# Minibinder substitutions against an Actinomadura ESAT-6-like protein

The target is an ESAT-6-like protein from Actinomadura, possibly a single domain of it.

Target sequence: MQIEADFQVFEDTERSFRNALQALNGVLAKLERDLNVHLAEWDGPARRAYQEAADSWHASARDLATELDRLHRHVGLAHRNFRTAHEATLRMWTPL

Starting binder sequence: LRGGPDPKVLTDEEWEEFVDLFEELQDALRELRDYLKNDPNATNAGAIRLMEKYIDVAERLRAYLARVKRRLAQ

Here is the predicted structure of the unmutated complex.
């Protein structure tokens, strides 16, 4: 019972992480489209300043994607290690 | 951001609000990135909280852009 609840908590957390990441990517795609619409109306120093900031933002976003992938793999590794320990515990108490 | 407002498109107040919102967006991104890179105890729950903060800023900026679009259409 407790071990099954612990697996469900891990799976729910991992799914919640993926859902949040999907929501983030979705809103950022919408924001980028909205910004592009407004950029068509901007010129001069404002457009140039925005473009420099947007380039920096996109570079940081690519770096962020790398770090999110690393965390996701780290959490997945911890989940597999927990599952492996759980299976070993079950074999100890259920000899075949 | 560098440069000044474009009086044909944005009022000074609108430009200042844009600058503030975009800097807040970049700050939220940096906070999430720094958490993931520099906190040895980073968790999915912590990352989710910071992703939700980033989402909130992005939605506020989108609402701002929609308000400006409506004004320019008048």
């Amino acid at each position: 019972m407790q071990i099954e609840a612990d697996f469900q908590v891990f799976e729910d957390t991992e799914r919640s992480f993926r859902n949040a990441l999907q929501a983030l990517n979705g809103v950022l795609a919408k924001l980028e489209r909205d910004l592009n619409v407004h950029l068509a109306e901007w010129d001069g120093p404002a457009r140039r300043a925005y473009q420099e900031a947007a380039d920096s933002w996109h570079a940081s976003a690519r770096d962020l994607a790398t770090e999110l992938d690393r965390l996701h793999r780290h959490v997945g590794l911890a989940h597999r290690n927990f599952r492996t320990a759980h299976e070993a515990t079950l074999r100890m108490w259920t000899p075949l | 951001l560098r440069g000044g407002p474009d009086p044909k498109v944005l009022t000074d107040e609108e430009w200042e609000e844009f600058v503030d919102l975009f800097e807040e967006l970049q700050d939220a991104l940096r906070e999430l990135r720094d958490y993931l890179k520099n906190d040895p105890n980073a968790t999915n729950a912590g990352a989710i909280r910071l992703m939700e903060k980033y989402i909130d800023v992005a939605e506020r900026l989108r609402a701002y852009l929609a308000r400006v679009k409506r004004r320019l259409a008048q």

Every structure and effect described here is predicted, and none comes from a binding measurement.

## F18V

Phe18, in the binder's first helix, rests against target Leu35, Trp42 and Tyr50. Valine in its place gives a poorer predicted binder than the parent sequence, which is kept until a mutant improves on it. No reliable bound arrangement emerges, probably because valine is too short to fill the ring's place among these hydrophobic residues.

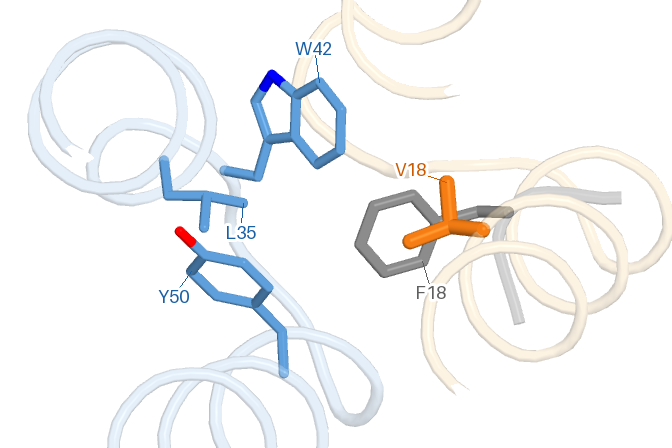
F18V beside target Leu35, Trp42 and Tyr50, with the old side chain in gray, the new one in orange and target residues in blue. Each close-up shows one of several predicted models, with close polar atoms joined by dashes; the text goes by what most predictions agree on, which may be fewer bonds.

## L36V+Y54L

Binder Leu36 touches target Glu67 and Leu68. Tyr54, in the binder's second helix, meets target Leu24, Leu28 and Leu64 and hydrogen-bonds to Trp57. This mutant is a poorer predicted binder. Val36 keeps both partners and adds target Leu71, but Leu54 retains only Leu24. The lost ring and hydrogen bond are the likelier cause, although neither substitution is tested alone.

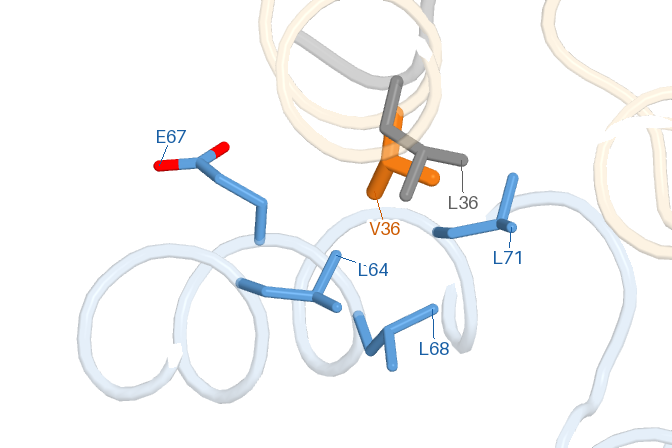
L36V with target Leu64, Glu67, Leu68 and Leu71.

## L32W

Leu32 of the binder's first helix lies against target Leu64. With tryptophan here, the design is a much poorer predicted binder and cannot be placed on the target with confidence. The indole is probably too bulky for the space between the helices.

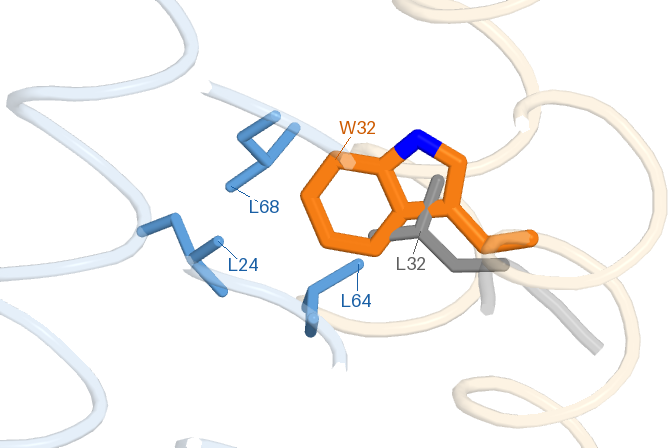
L32W among target Leu24, Leu64 and Leu68.

## V9L+M51W

Val9, in the binder's N-terminal loop, grazes target Glu41, while binder Met51 nestles among target Phe17, Ala20, Leu21, Leu24 and Leu68. The pair of substitutions yields a far poorer predicted binder, with no dependable complex. A rigid tryptophan plausibly overfills a site that suits flexible methionine, though the loop substitution may contribute.

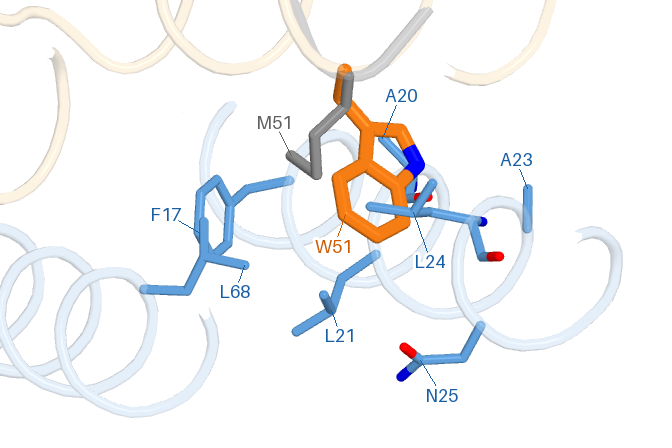
M51W, overlaid on the parent pose, with target Phe17, Ala20, Leu21, Leu24 and Leu68.

## L1S+R62A

Binder Leu1 has no steady partner. Arg62, in the second helix, runs along target Lys30 and Leu31 and forms a salt bridge with Asp34. The result is a much poorer predicted binder whose position is uncertain. Alanine can supply neither the charge nor the long packing surface of arginine, which may explain the drop, but an effect of Ser1 cannot be excluded.

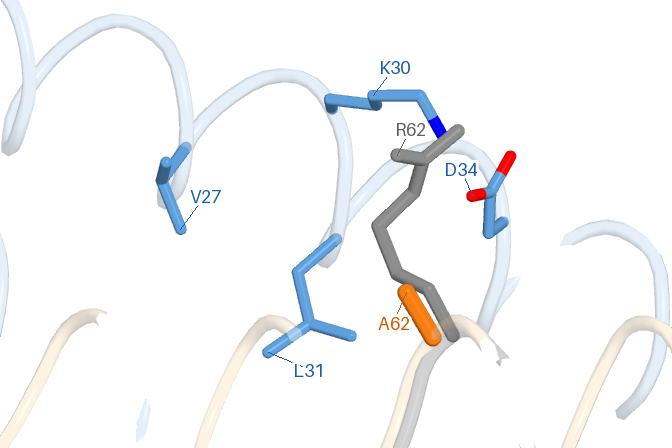
R62A near target Val27, Lys30, Leu31 and Asp34.

## L1M+M51A

These substitutions replace binder Leu1, which makes no lasting contact, and Met51, which fills the hydrophobic patch around target Phe17, Leu21 and Leu24. Together they make a far poorer predicted binder. No convincing complex forms, perhaps because alanine leaves a cavity. Taken with the tryptophan mutant, this suggests that position 51 needs an intermediate size, though both mutants carry a second change.

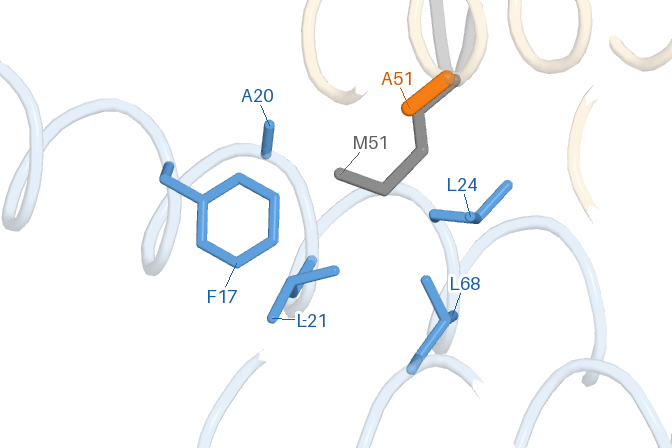
M51A facing target Phe17, Ala20, Leu21, Leu24 and Leu68.

## I48V+L65V

In the binder's second helix, Ile48 contacts target Ser16, Phe17 and Ala20. Further along, Leu65 meets target Asp34, Leu35 and His38, with a backbone hydrogen bond to the histidine. The double valine mutant is a poorer predicted binder. Val48 loses Ser16, and Val65 keeps only its packing against His38, so the shorter side chains seem to cover too little of the target.

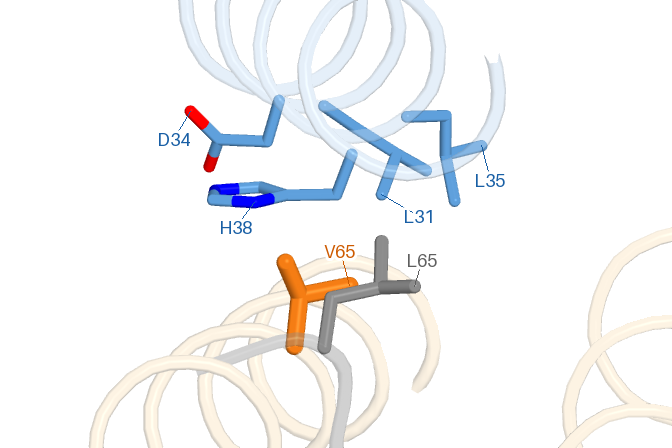
L65V with target Leu31, Asp34, Leu35 and His38.

## I48L+K69L

Binder Ile48 sits on target Ser16, Phe17 and Ala20, and binder Lys69 leans on target His38. Leucine at both positions produces a much poorer predicted binder. There is no trustworthy model of its contacts, and the parent's contacts do not explain so large an effect. Altered branching at 48 or the lost charge at 69 could be involved.

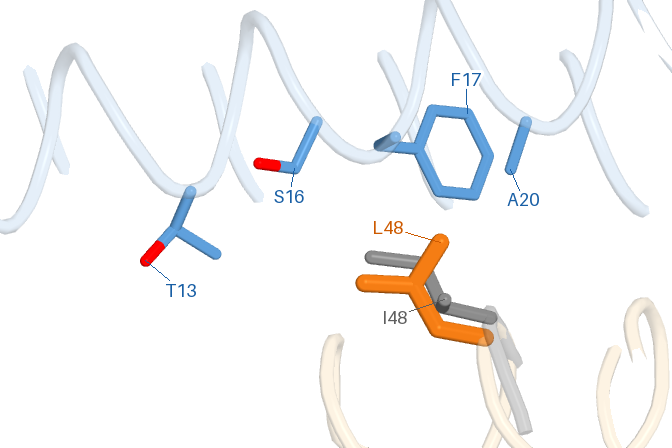
I48L, overlaid on the parent pose, with target Thr13, Ser16, Phe17 and Ala20.

## R2V+K37L

Arg2 in the binder's loop brushes target Pro45. Lys37, at the end of the first helix, makes a salt bridge with target Asp63 and touches Glu67. Compared with the parent sequence, this is a poorer predicted binder, and its binding mode is unresolved. Removing a positive charge beside two acidic target residues is a plausible cause.

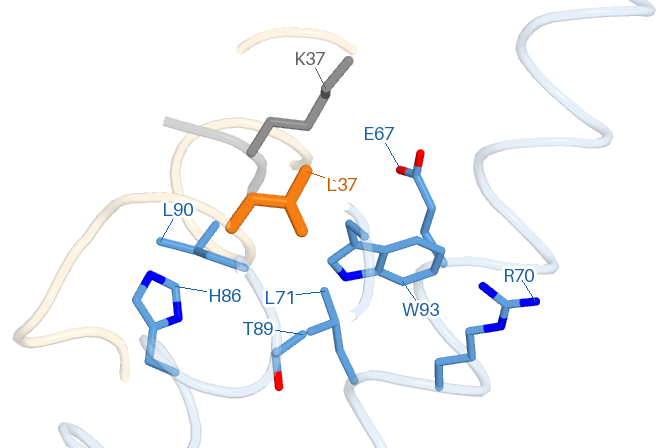
K37L with target residues including Glu67, Arg70 and Leu71.

## A58Q+L65S

Along the binder's second helix, Ala58 faces target Val27, and Leu65 covers target Asp34, Leu35 and His38. The mutant is a far poorer predicted binder, lacking a well-defined placement. Glutamine may crowd a close approach between helices, while serine would give up hydrophobic packing. Either could be responsible.

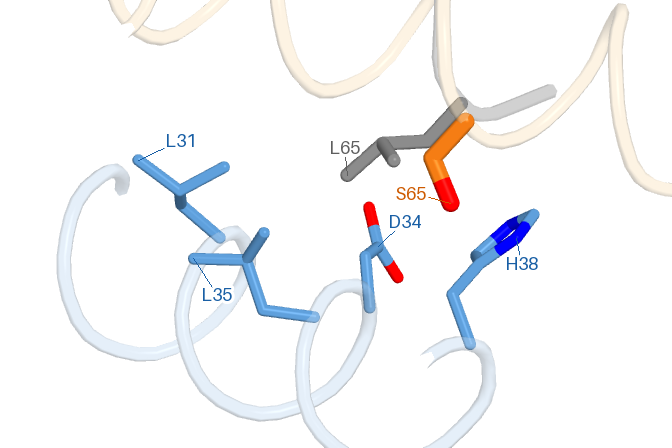
L65S, overlaid on the parent pose, with target Leu31, Asp34, Leu35 and His38.

## G3W+F22Y

Binder Gly3 has no consistent contact, whereas Phe22 in the first helix fits against target Tyr50, Ala53 and Trp57. A poorer predicted binder results, with no reliable view of the interface. The added hydroxyl may be hard to bury in this aromatic patch, or tryptophan may disturb the loop.

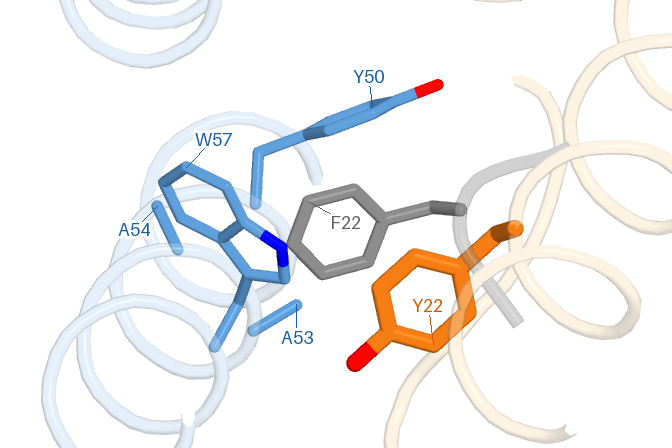
F22Y against target Tyr50, Ala53, Ala54 and Trp57.

## N44D+L65Y

Asn44, at the start of the binder's second helix, touches target Thr13 and Phe17, and binder Leu65 adjoins target Asp34, Leu35 and His38. This combination is a much poorer predicted binder and finds no clear docking position. Aspartate would bring a negative charge near target Phe17 and Glu14, and tyrosine may be too large for the leucine site.

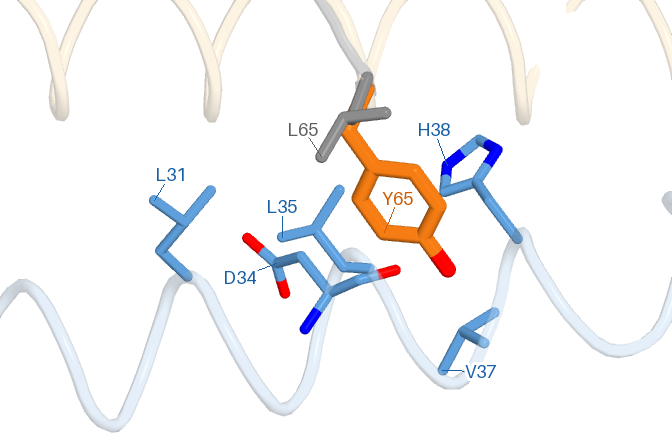
L65Y, overlaid on the parent pose, with target Leu31, Asp34, Leu35 and His38.

## L29Q+L36A

In the binder's first helix, Leu29 contacts target Ser60, Ala61 and Leu64, and Leu36 contacts target Glu67 and Leu68. The mutant is a much better predicted binder and becomes the parent sequence.

Gln29 hydrogen-bonds to the backbone of target Trp57 and stays against Ser60. Ala36 keeps Glu67 and gains a backbone hydrogen bond to target Arg70. Elsewhere, binder Trp15 now reaches target Trp42, and binder Leu32 reaches target Leu68. A smaller residue at 36 may let the helix settle closer, and the glutamine may anchor it, but their shares cannot be separated.

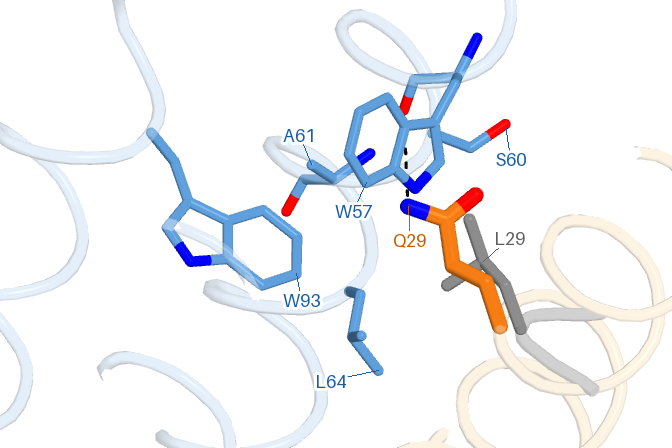
L29Q with target Trp57, Ser60, Ala61 and Leu64.

## N44L

In the new parent sequence, binder Asn44 lies against target Phe17 and Val75. Leucine makes the design a better predicted binder and is carried forward. It keeps both contacts and adds target Phe10 and Glu14. This single substitution accounts for the gain, probably because a nonpolar side chain suits a patch lined by two phenylalanines and a valine.

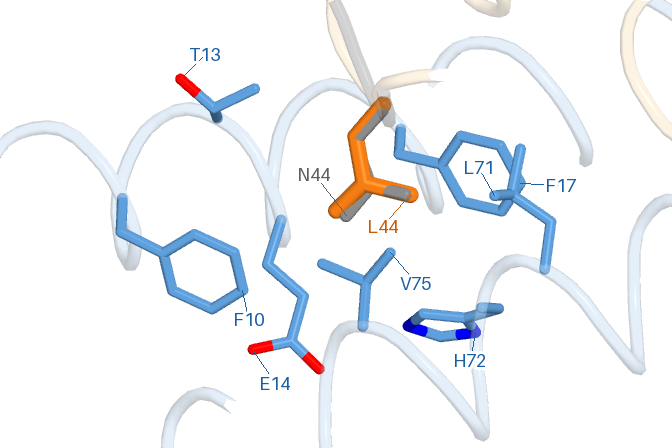
N44L among target Phe10, Thr13, Glu14, Phe17 and Val75.

## Q29L+I48S

Binder Gln29 bonds to the backbone of target Trp57 and touches Ser60, while binder Ile48 covers target Ser16, Phe17 and Ala20. As a predicted binder, the mutant is about level with the parent sequence, which is retained.

Leu29 again contacts target Ser60, Ala61 and Leu64, Ser48 only skims its three neighbours, and binder Arg33 gains a salt bridge with target Asp63. Gains and losses may cancel. Neither Gln29 nor Ile48 appears indispensable, which hints that Ala36 matters in the earlier improvement.

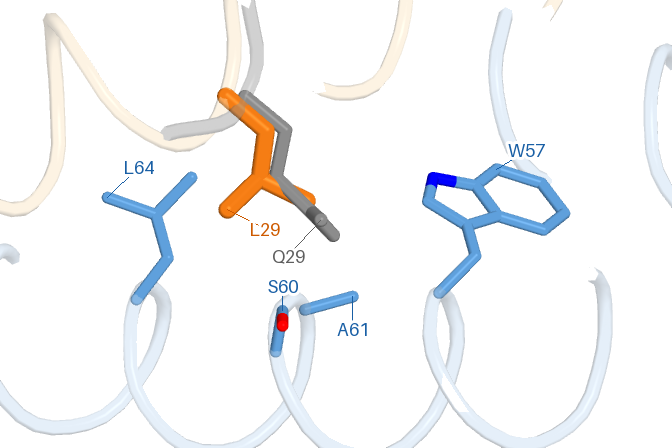
Q29L beside target Trp57, Ser60, Ala61 and Leu64.

## L44R+L61R

Binder Leu44 occupies the patch formed by target Phe10, Glu14, Phe17 and Val75, and binder Leu61 touches target Leu31. With two arginines, the mutant is a poorer predicted binder. Both keep the old contacts, with Arg44 adding target Thr13 and Arg61 adding target Leu35. The cost of placing charges against largely hydrophobic surfaces probably outweighs the extra reach.

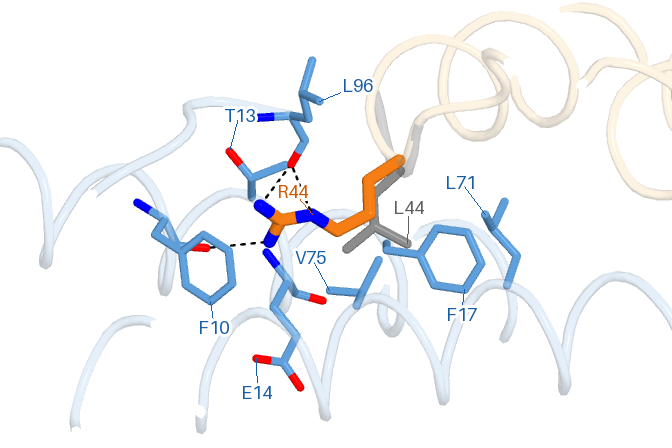
L44R with target Phe10, Thr13, Glu14, Phe17 and Val75.

## D6K+R62I

Asp6 in the binder's loop makes glancing contact with target Ala46. Binder Arg62 lies along target Lys30 and Leu31 and pairs with Asp34, but its charge is also close to that of Lys30. This mutant is a better predicted binder, and both substitutions enter the parent sequence.

Ile62 preserves the packing while shedding both the salt bridge and the like-charge contact. Lys6 lightly touches target Asp43 and Ala46. Around it, binder Pro5 settles on target Ala46 and Ala49, and binder Lys8 gains a backbone hydrogen bond to Asp43. The benefit could come from a better-seated loop, reduced repulsion or both.

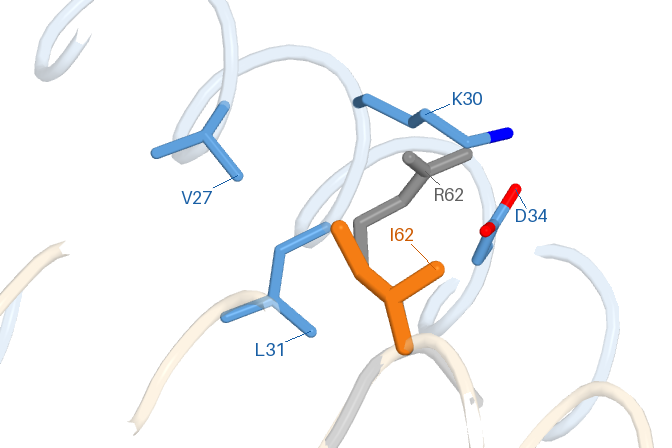
R62I near target Val27, Lys30, Leu31 and Asp34.

## I62R+K69E

Binder Ile62 rests on target Lys30 and Leu31, and binder Lys69 now only just reaches target His38. The mutant is neither a clearly better nor a clearly poorer predicted binder, so the parent sequence stands.

Arg62 recovers the salt bridge to target Asp34 along with the unfavorable approach to Lys30. Glu69 hydrogen-bonds to His38 but sits near target Glu41, and binder Leu65 loses its backbone bond to His38. Each gain seems to be offset, and position 62 apparently accepts either isoleucine or arginine.

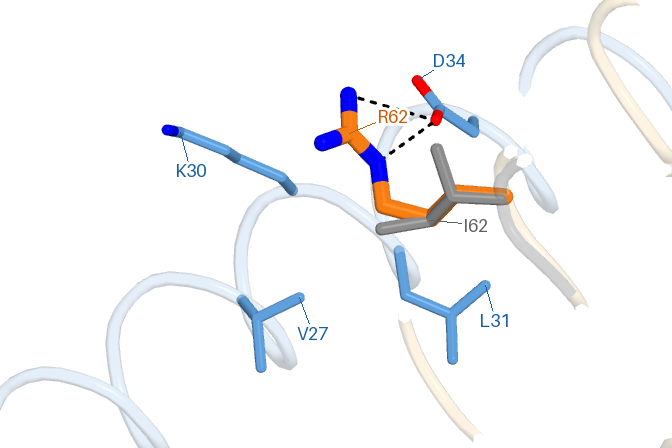
I62R with target Val27, Lys30, Leu31 and Asp34.

## D6K+L29Q+L36A+N44L+R62I

The best design in the series carries these five substitutions. It is a much better predicted binder than the starting sequence, and its interface is modelled with confidence.

Final sequence: LRGGPKPKVLTDEEWEEFVDLFEELQDAQRELRDYAKNDPNATLAGAIRLMEKYIDVAERLIAYLARVKRRLAQ

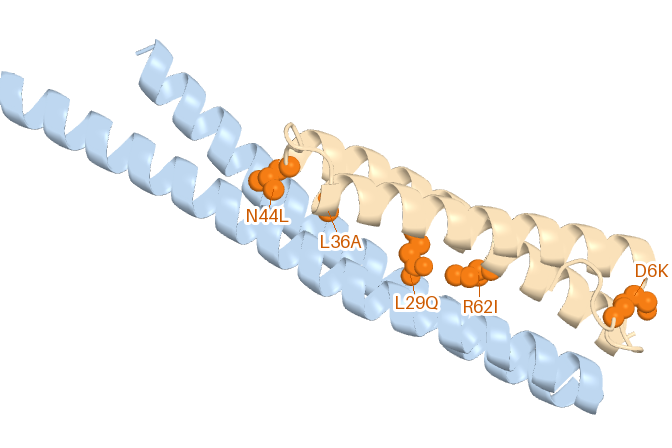
The whole final complex, with the target in pale blue, the binder in pale orange and side chains that differ from the start as orange spheres.

## What the predictions favor

The predictions favor a long hydrophobic face built from both binder helices. On the first, phenylalanines at 18 and 22 engage the target's aromatic stretch of Trp42, Tyr50 and Trp57, while Leu32 meets target Leu64 and Leu68. On the second, Met51 fills the patch around target Phe17 and Leu24, and Tyr54 combines packing with a hydrogen bond to target Trp57. Leucines at 61 and 65 cover the target from Leu31 to His38. Leucine at 44, facing target Phe10, Phe17 and Val75, is the only improvement traced to a single substitution.

Paired changes support alanine at binder position 36, with glutamine or leucine at 29. They also favor a side chain at 62 large enough to reach target Lys30 and Leu31, and a loop carrying Lys6 that lies close to target Asp43 and Ala46.

The clearest things to avoid in the binder are shrinking Phe18 to valine and enlarging Leu32 to tryptophan. Double mutants also argue, less directly, against large size changes at 51, smaller or bulkier residues at 65, loss of the ring at 54 or the charge at 37, and charged residues at 44 or 61. Extra contacts alone do not make a better predicted binder: size and polarity also need to suit the target surface.